User: The target is thiamine-phosphate synthase.

Target sequence: MKLDLYLVTDATLSGERGVVETVRQAVNGGVTIVQLREKHGSAADQLRQLEELAEAIDGRADLVINDRLDVAVAARARGLRVGVHLGQGDDAVTRARAELGPDAIVGLTANTRAHREAVVLMDPGTIDYLGVGVIRPTTTKPDHPPALGVSGFREFAAHTELPCVAIGGVQFADVVPLRTAGAAGIALVSALCAAPHPAEAARMFLSEWQEAAR

Starting nanobody, numbered sequentially: EVQLQASGGGLVQAGGSLRLSCAASGRTYGINAMAWFRQAPGKEREFVTAIDFSWEYKSYTDSVKGRFTISRDNAKNTVYLEMNSLKPEDTAVYYCATRSDYLITDYDDEKNYDYWGQGTQVTVSS

Modelled complex:
Amino acid sequence: MKLDLYLVTDATLSGERGVVETVRQAVNGGVTIVQLREKHGSAADQLRQLEELAEAIDGRADLVINDRLDVAVAARARGLRVGVHLGQGDDAVTRARAELGPDAIVGLTANTRAHREAVVLMDPGTIDYLGVGVIRPTTTKPDHPPALGVSGFREFAAHTELPCVAIGGVQFADVVPLRTAGAAGIALVSALCAAPHPAEAARMFLSEWQEAAR
Amino acid sequence: EVQLQASGGGLVQAGGSLRLSCAASGRTYGINAMAWFRQAPGKEREFVTAIDFSWEYKSYTDSVKGRFTISRDNAKNTVYLEMNSLKPEDTAVYYCATRSDYLITDYDDEKNYDYWGQGTQVTVSS
């Protein structure tokens, strides 16, 4: 499991190109893991999307689905290697591990001290990674959660042994500071989905990420 | 699939208090935020408050700040709305709603909510 450059899909931001072609180009550019984030559509629609994404990815990146554990289970029954990313819903990750087995990728959104402390109490191997954010505000409206920033991310990551992926408003200038702060990867939505050339945008972010390792 | 049951409405005099409940059933592991909206007779439905589990954040519309408090009980998949210092203009049907998306922080747009309850009537007499 490589978390270095993590694409979270958005059908609207992908425009006429669509989600599948956006993912194909971004993976060509070095994306290592893809989350299908579909706000609408039936379980059957999302299952079909996963099949198309798996074909476009062609084993070059990991694939997870947001929220729909039922769809992930169905996809795995058809032989797809699909994990899940879940939020702070009741027993979400414990249920996911039980239903998907020990080898599926299970991610969890965890943004606060309380979330981190609850993770410490979980059985080892329940979760493979944490999504930690937001790094910068993702809306211009004044009513939103306070951003962690790079310093808040550093504090969170210093108190867990699980890999932490930085998400929410991550910009190019944040890549080096975030990796220095202990990020195992960066998650992008608009920077890849809305890019005129997703492959080139992915190469640019990955190159900057690799520079930070020096 | 998520099903929501709103309850706790009633008739109360101005200055009084009520507590609304919104109980969720079904695919509750996918709930990442819950909100209350209200609709007064002849008006459009409007946002009241939301609680976001992913960021442990509570949002309130200006007219209810300091008077209303949203909270949750994870063990029962239930969200509560404590309404204090009620005014006649708080009279409305109150609807609860849920959102599964964890990246949306735009709380006042009803298009961002996936499932809705049938509502509970609150009437505040002067």

Expert: All structures and binding effects here are computed estimates, untested by experiment.

User: Binder Tyr102, in CDR3, hydrogen-bonds to target Gln35 and rests against Asn66, His85, Thr109 and Ile167. Briefly: Tyr102 to Gly and predicted binding?

Expert: Impairs it greatly. No reliable complex emerges, perhaps because glycine leaves this pocket empty and loosens the loop.

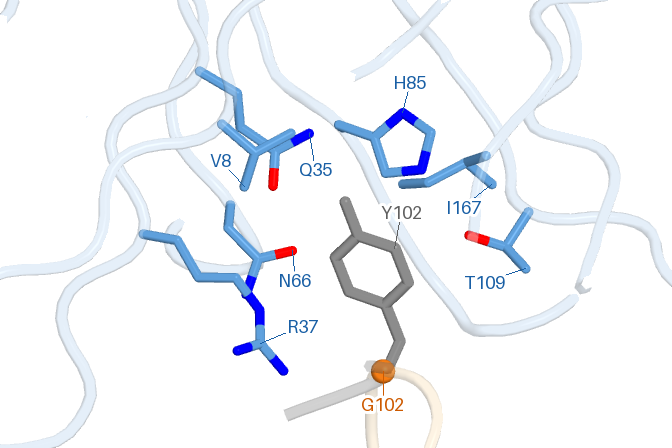
Tyr102 to Gly near target Gln35, Asn66 and His85, with the old side chain gray, the new residue orange and target residues blue. These views use one predicted model apiece and draw its polar contacts as dashes; a bond that most other predictions lack is treated as absent in the text.

User: Can Tyr102 to Thr, in that same pocket, out-bind the parent sequence?

Expert: Yes, it is predicted to, and it becomes the parent sequence. Threonine touches and hydrogen-bonds to target Thr109. A small polar side chain may fit these largely polar surroundings more comfortably than a ring.

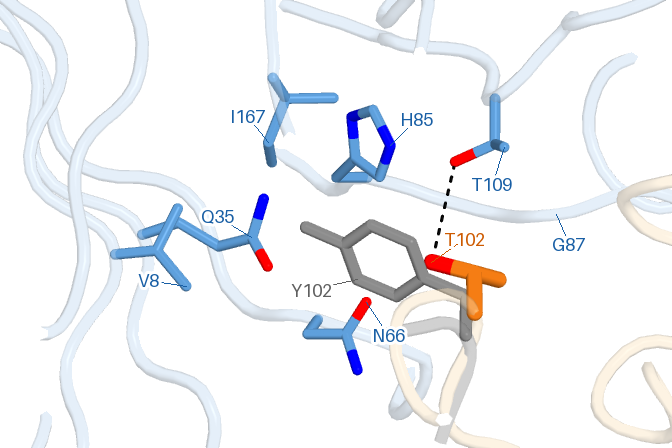
Tyr102 to Thr near target Asn66, His85 and Thr109.

User: Binder Ser59, in CDR2, hydrogen-bonds to target Asp143. Would Ser59 to Val be a stronger or weaker candidate?

Expert: Weaker, the modeling suggests. Valine touches Asp143 but cannot hydrogen-bond to it, and binder Tyr57 loses its bond there too. That carboxylate probably prefers hydroxyl partners.

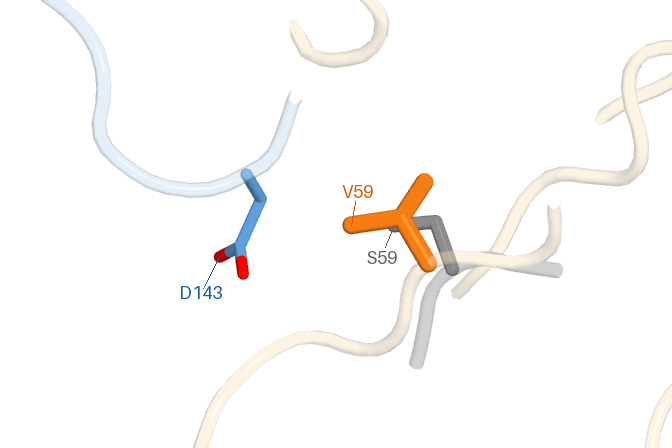
Ser59 to Val beside target Asp143.

User: Binder Phe53 and Ser54 make backbone hydrogen bonds to target His115 and Asn111, respectively, while Ser59 bonds to Asp143. Do Phe53 to Trp, Ser54 to Gly and Ser59 to Ala together improve recognition?

Expert: No, predicted recognition worsens sharply. The binder finds no dependable placement, and no single mutation can be blamed.

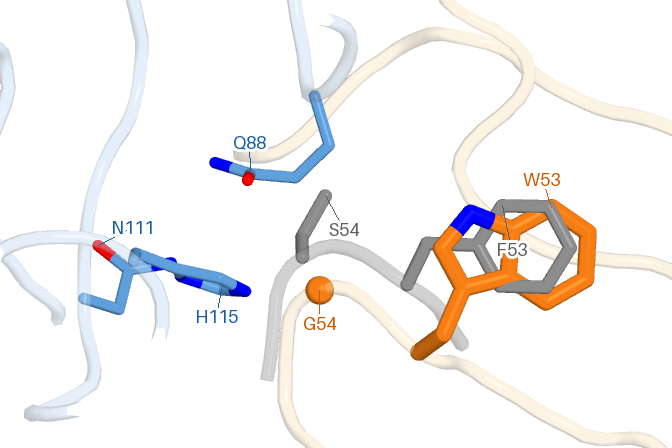
Ser54 to Gly and Phe53 to Trp near target Gln88, Asn111 and His115.

User: Briefly: Phe53 to Gln, at the residue whose backbone bonds to target His115, and predicted binding?

Expert: Impairs it severely. That bond survives, but binder Asn32 loses its bond to target Gln88 and binder Ile31 gains one. The ring may help position neighboring loops, though the contacts don't explain so large a drop.

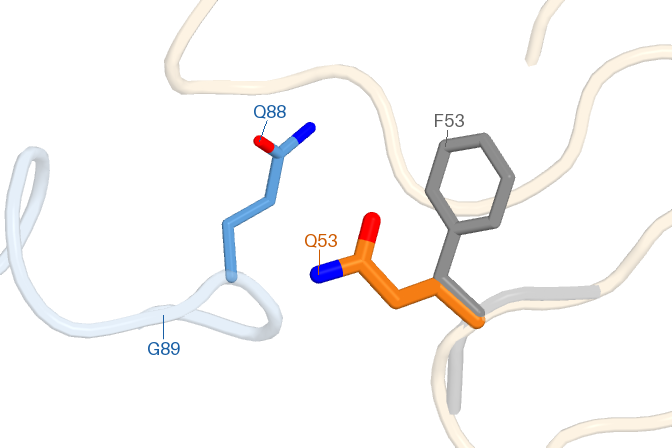
Phe53 to Gln near target Gln88 and Gly89.

User: Binder Ser54 holds target Asn111 through its backbone. Can Ser54 to Leu out-bind the parent sequence?

Expert: No, it falls short in the predictions. Leucine keeps the bond and adds contact with target Gly87, Gln88 and Thr109, but binder Arg27, Tyr29 and Asn32 all lose contacts. The added bulk may displace CDR1.

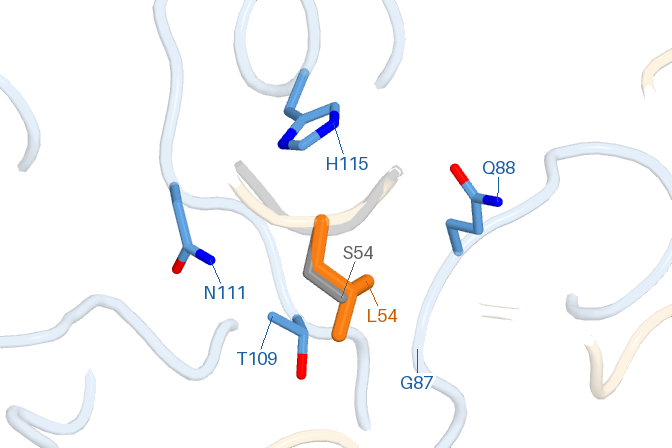
Ser54 to Leu near target Gly87, Gln88, Thr109 and Asn111.

User: Binder Glu56, in CDR2, touches and hydrogen-bonds to target Thr112. Would Glu56 to Thr be a stronger or weaker candidate?

Expert: Much weaker, by prediction. Threonine only grazes target Thr112 and His115, and the bond disappears. A carboxylate probably makes the better acceptor here.

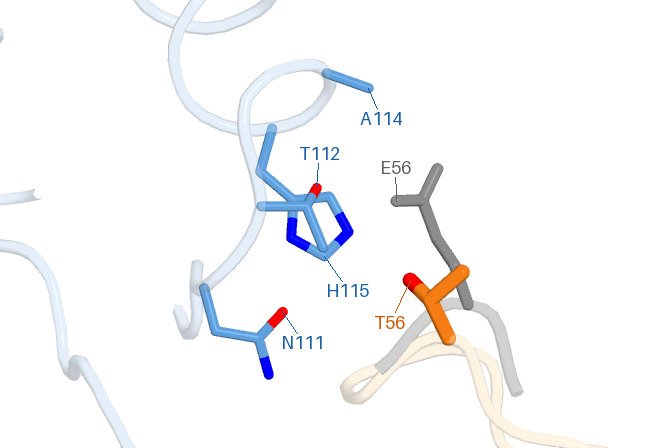
Glu56 to Thr near target Thr112 and His115.

User: Binder Tyr57, also in CDR2, hydrogen-bonds to target Asp143 and lies against His144 and Pro145. Does Tyr57 to Val improve recognition?

Expert: No, modeled recognition is far worse, with no convincing bound arrangement. Valine lacks both the hydroxyl and the broad ring that likely secure this target loop.

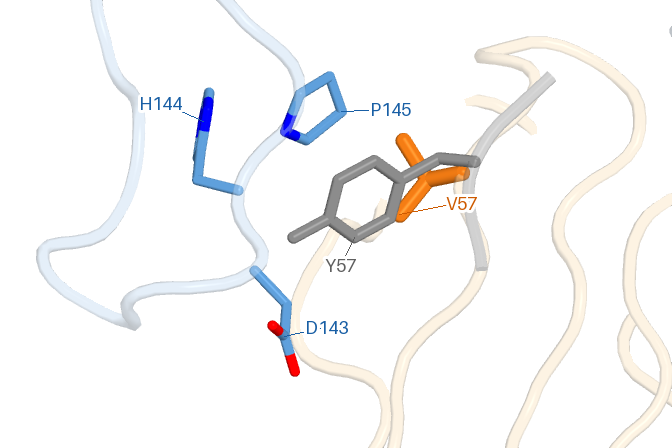
Tyr57 to Val beside target Asp143, His144 and Pro145.

User: Briefly: Tyr57 to Gly, against that same loop, and predicted binding?

Expert: Impairs it heavily, again without a reliable complex. Since valine fares badly too, the missing tyrosine side chain is a likelier cause than glycine's flexibility alone.

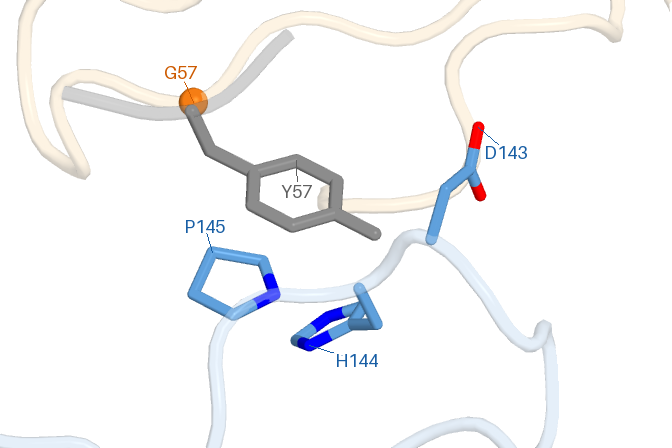
Tyr57 to Gly beside target Asp143, His144 and Pro145.

User: Binder Tyr29, in CDR1, nestles among target Leu69, Leu86, Ala92 and Arg95 and hydrogen-bonds to the Asp70 backbone. Can Tyr29 to His out-bind the parent sequence?

Expert: No, it is expected to fall far short. Histidine retains only Ala92, and binder Asn32 and Glu56 lose their hydrogen bonds. The smaller, more polar ring probably underfills this partly hydrophobic patch.

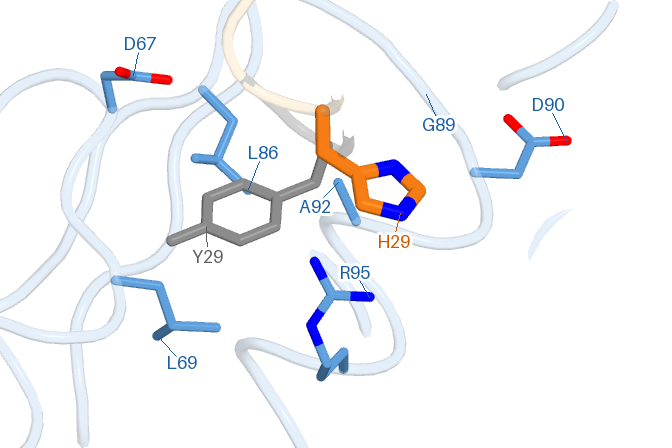
Tyr29 to His near target Leu69, Leu86, Ala92 and Arg95.

User: In CDR3, binder Asp101 and Asp108 form salt bridges with target Arg37 and Lys141, respectively, and binder Thr105 touches target Pro145. Would Asp101 to Gln, Thr105 to Asp and Asp108 to Thr make a stronger or weaker candidate?

Expert: Far weaker, the modeling indicates. Gln101 meets target Lys39, Asp105 finds no lasting partner, and Thr108 only brushes target Lys141. Losing the salt bridges is a plausible cause, but the mutations aren't separated.

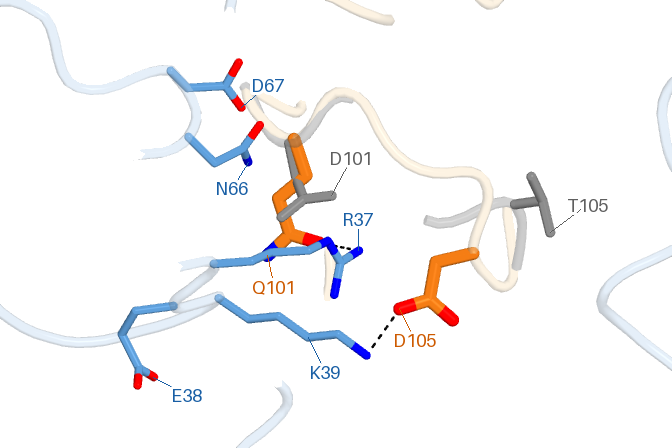
Thr105 to Asp and Asp101 to Gln near target Arg37, Lys39 and Asp67, with the old binder overlaid on the new pose.

User: Binder Glu56 bonds to target Thr112, binder Ile104 skims target Arg37 and Lys39, and binder Tyr107 rests on target Pro145. Do Glu56 to Asp, Ile104 to Tyr and Tyr107 to Phe improve recognition?

Expert: Yes, predicted recognition improves, and all three join the parent sequence. Asp56 keeps the Thr112 bond and touches target His115, Tyr104 lies against target Thr139, His144 and Pro145, and Phe107 stays on Pro145. Binder Thr102 shifts toward target Asn66, His85 and Leu86. The added aromatic packing may help, but this step cannot assign credit.

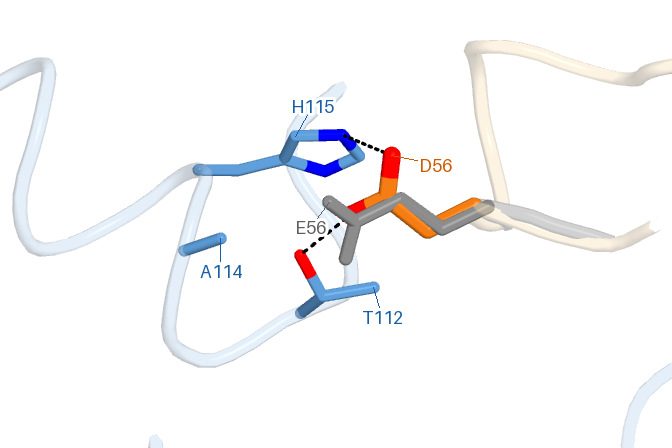
Glu56 to Asp near target Thr112 and His115.

User: Binder Ser54 still makes its backbone bond to target Asn111. Briefly: Ser54 to His and predicted binding?

Expert: Impairs it drastically, leaving no trustworthy pose. Together with leucine, this suggests there is little room for bulk here.

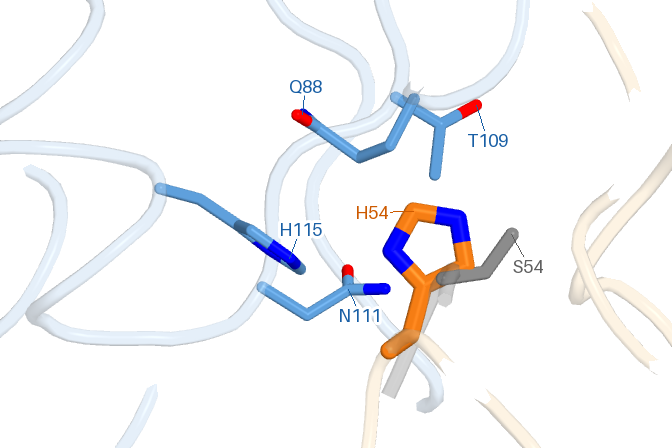
Ser54 to His near target Gln88, Thr109 and Asn111.

User: Binder Asn32, in CDR1, touches target Gly87 and hydrogen-bonds to the Gln88 backbone. Can Asn32 to Gly out-bind the parent sequence?

Expert: No, it falls far short in the modeling, with no credible placement. The asparagine amide probably pins CDR1 to this target loop.

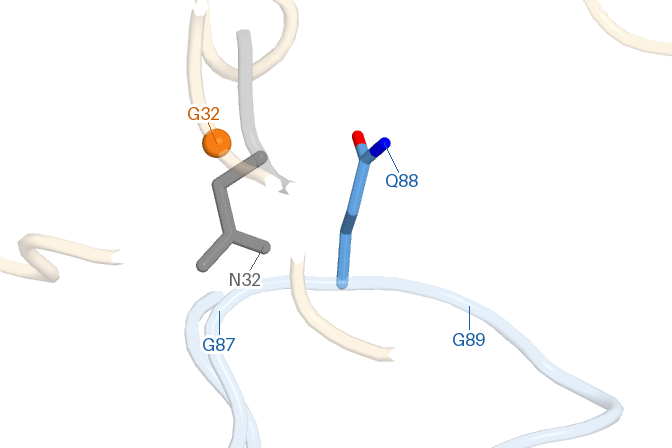
Asn32 to Gly beside target Gly87, Gln88 and Gly89.

User: Binder Gly30 and Ser100 both graze target Asp67, Ser100 also skims Asn66, and binder Ser59 bonds to target Asp143. Would Gly30 to Leu, Ser59 to Thr and Ser100 to Arg make a stronger or weaker candidate?

Expert: Much weaker, it is predicted. Thr59 keeps its bond and Leu30 touches Asp67. Arg100 forms a salt bridge with Asp67 but sits near the positive target Arg68, while binder Arg27 switches from Asp67 to target Asp70. Crowding and repulsion may contribute, though no mutation is isolated.

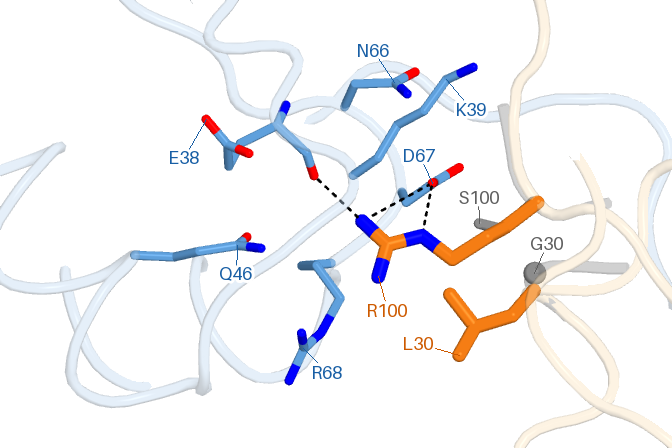
Ser100 to Arg and Gly30 to Leu near target Asn66, Asp67 and Arg68.

User: Binder Thr28 brushes target Gly89 and Asp90, binder Asp56 engages target Thr112 and His115, and binder Leu103 lies against target Arg37 and Ile167. Do Thr28 to Val, Asp56 to Ser and Leu103 to Tyr improve recognition?

Expert: No, computed recognition worsens greatly, and no reliable complex forms. The lost carboxylate or the larger ring could be responsible, but their effects can't be untangled.

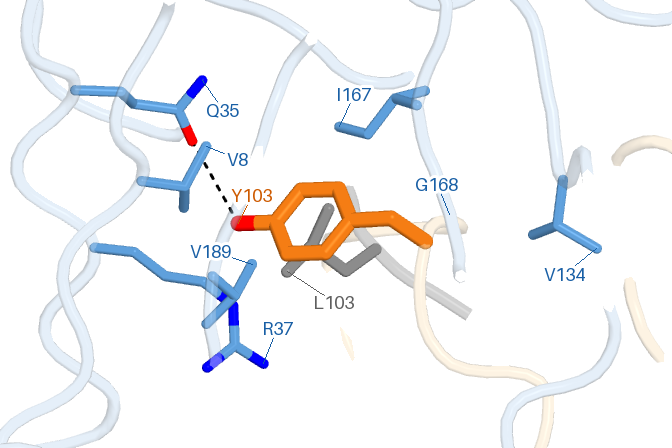
Leu103 to Tyr near target Gln35, Arg37 and Ile167.

User: Which design is best overall, and what does this target want?

Expert: The best carries Tyr102 to Thr, Glu56 to Asp, Ile104 to Tyr and Tyr107 to Phe. It is predicted to bind far better than the start, with a confidently modeled interface.

Final sequence: EVQLQASGGGLVQAGGSLRLSCAASGRTYGINAMAWFRQAPGKEREFVTAIDFSWDYKSYTDSVKGRFTISRDNAKNTVYLEMNSLKPEDTAVYYCATRSDTLYTDFDDEKNYDYWGQGTQVTVSS

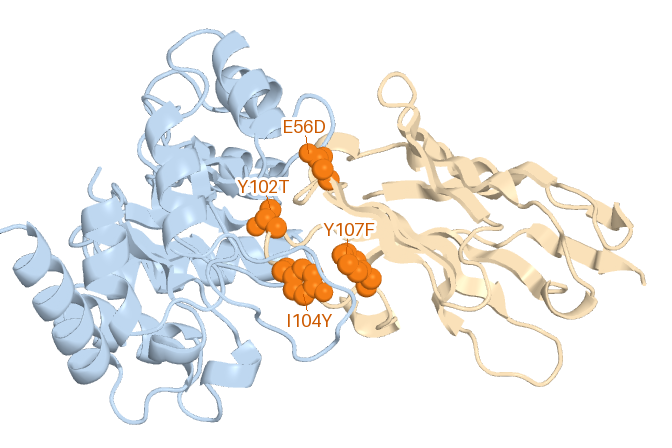
The final complex, with the target pale blue, the binder pale orange and side chains that differ from the start as orange spheres.

In CDR1, the predictions favor Tyr29 against target Leu69 and Leu86, and Asn32 bonding to the target Gln88 backbone. In CDR2, they favor Phe53, a small Ser54, a carboxylate at 56 for target Thr112, and Tyr57 and Ser59 offering hydroxyls to target Asp143. Binder Trp55 also packs against target Val134 and Pro145, but is never varied.

In CDR3, they favor a small polar threonine at 102. The best design also keeps Leu103 against target Ile167, aromatics at 104 and 107 against target Pro145, and aspartates at 101, 106 and 108 facing target Arg37, Lys39 and Lys141, though none of these is varied alone.

The predictions argue against glycine at binder positions 32, 57 or 102, bulk at 54, replacing the rings at 29, 53 or 57 with smaller side chains, and giving up the hydrogen bonds at 56 or 59.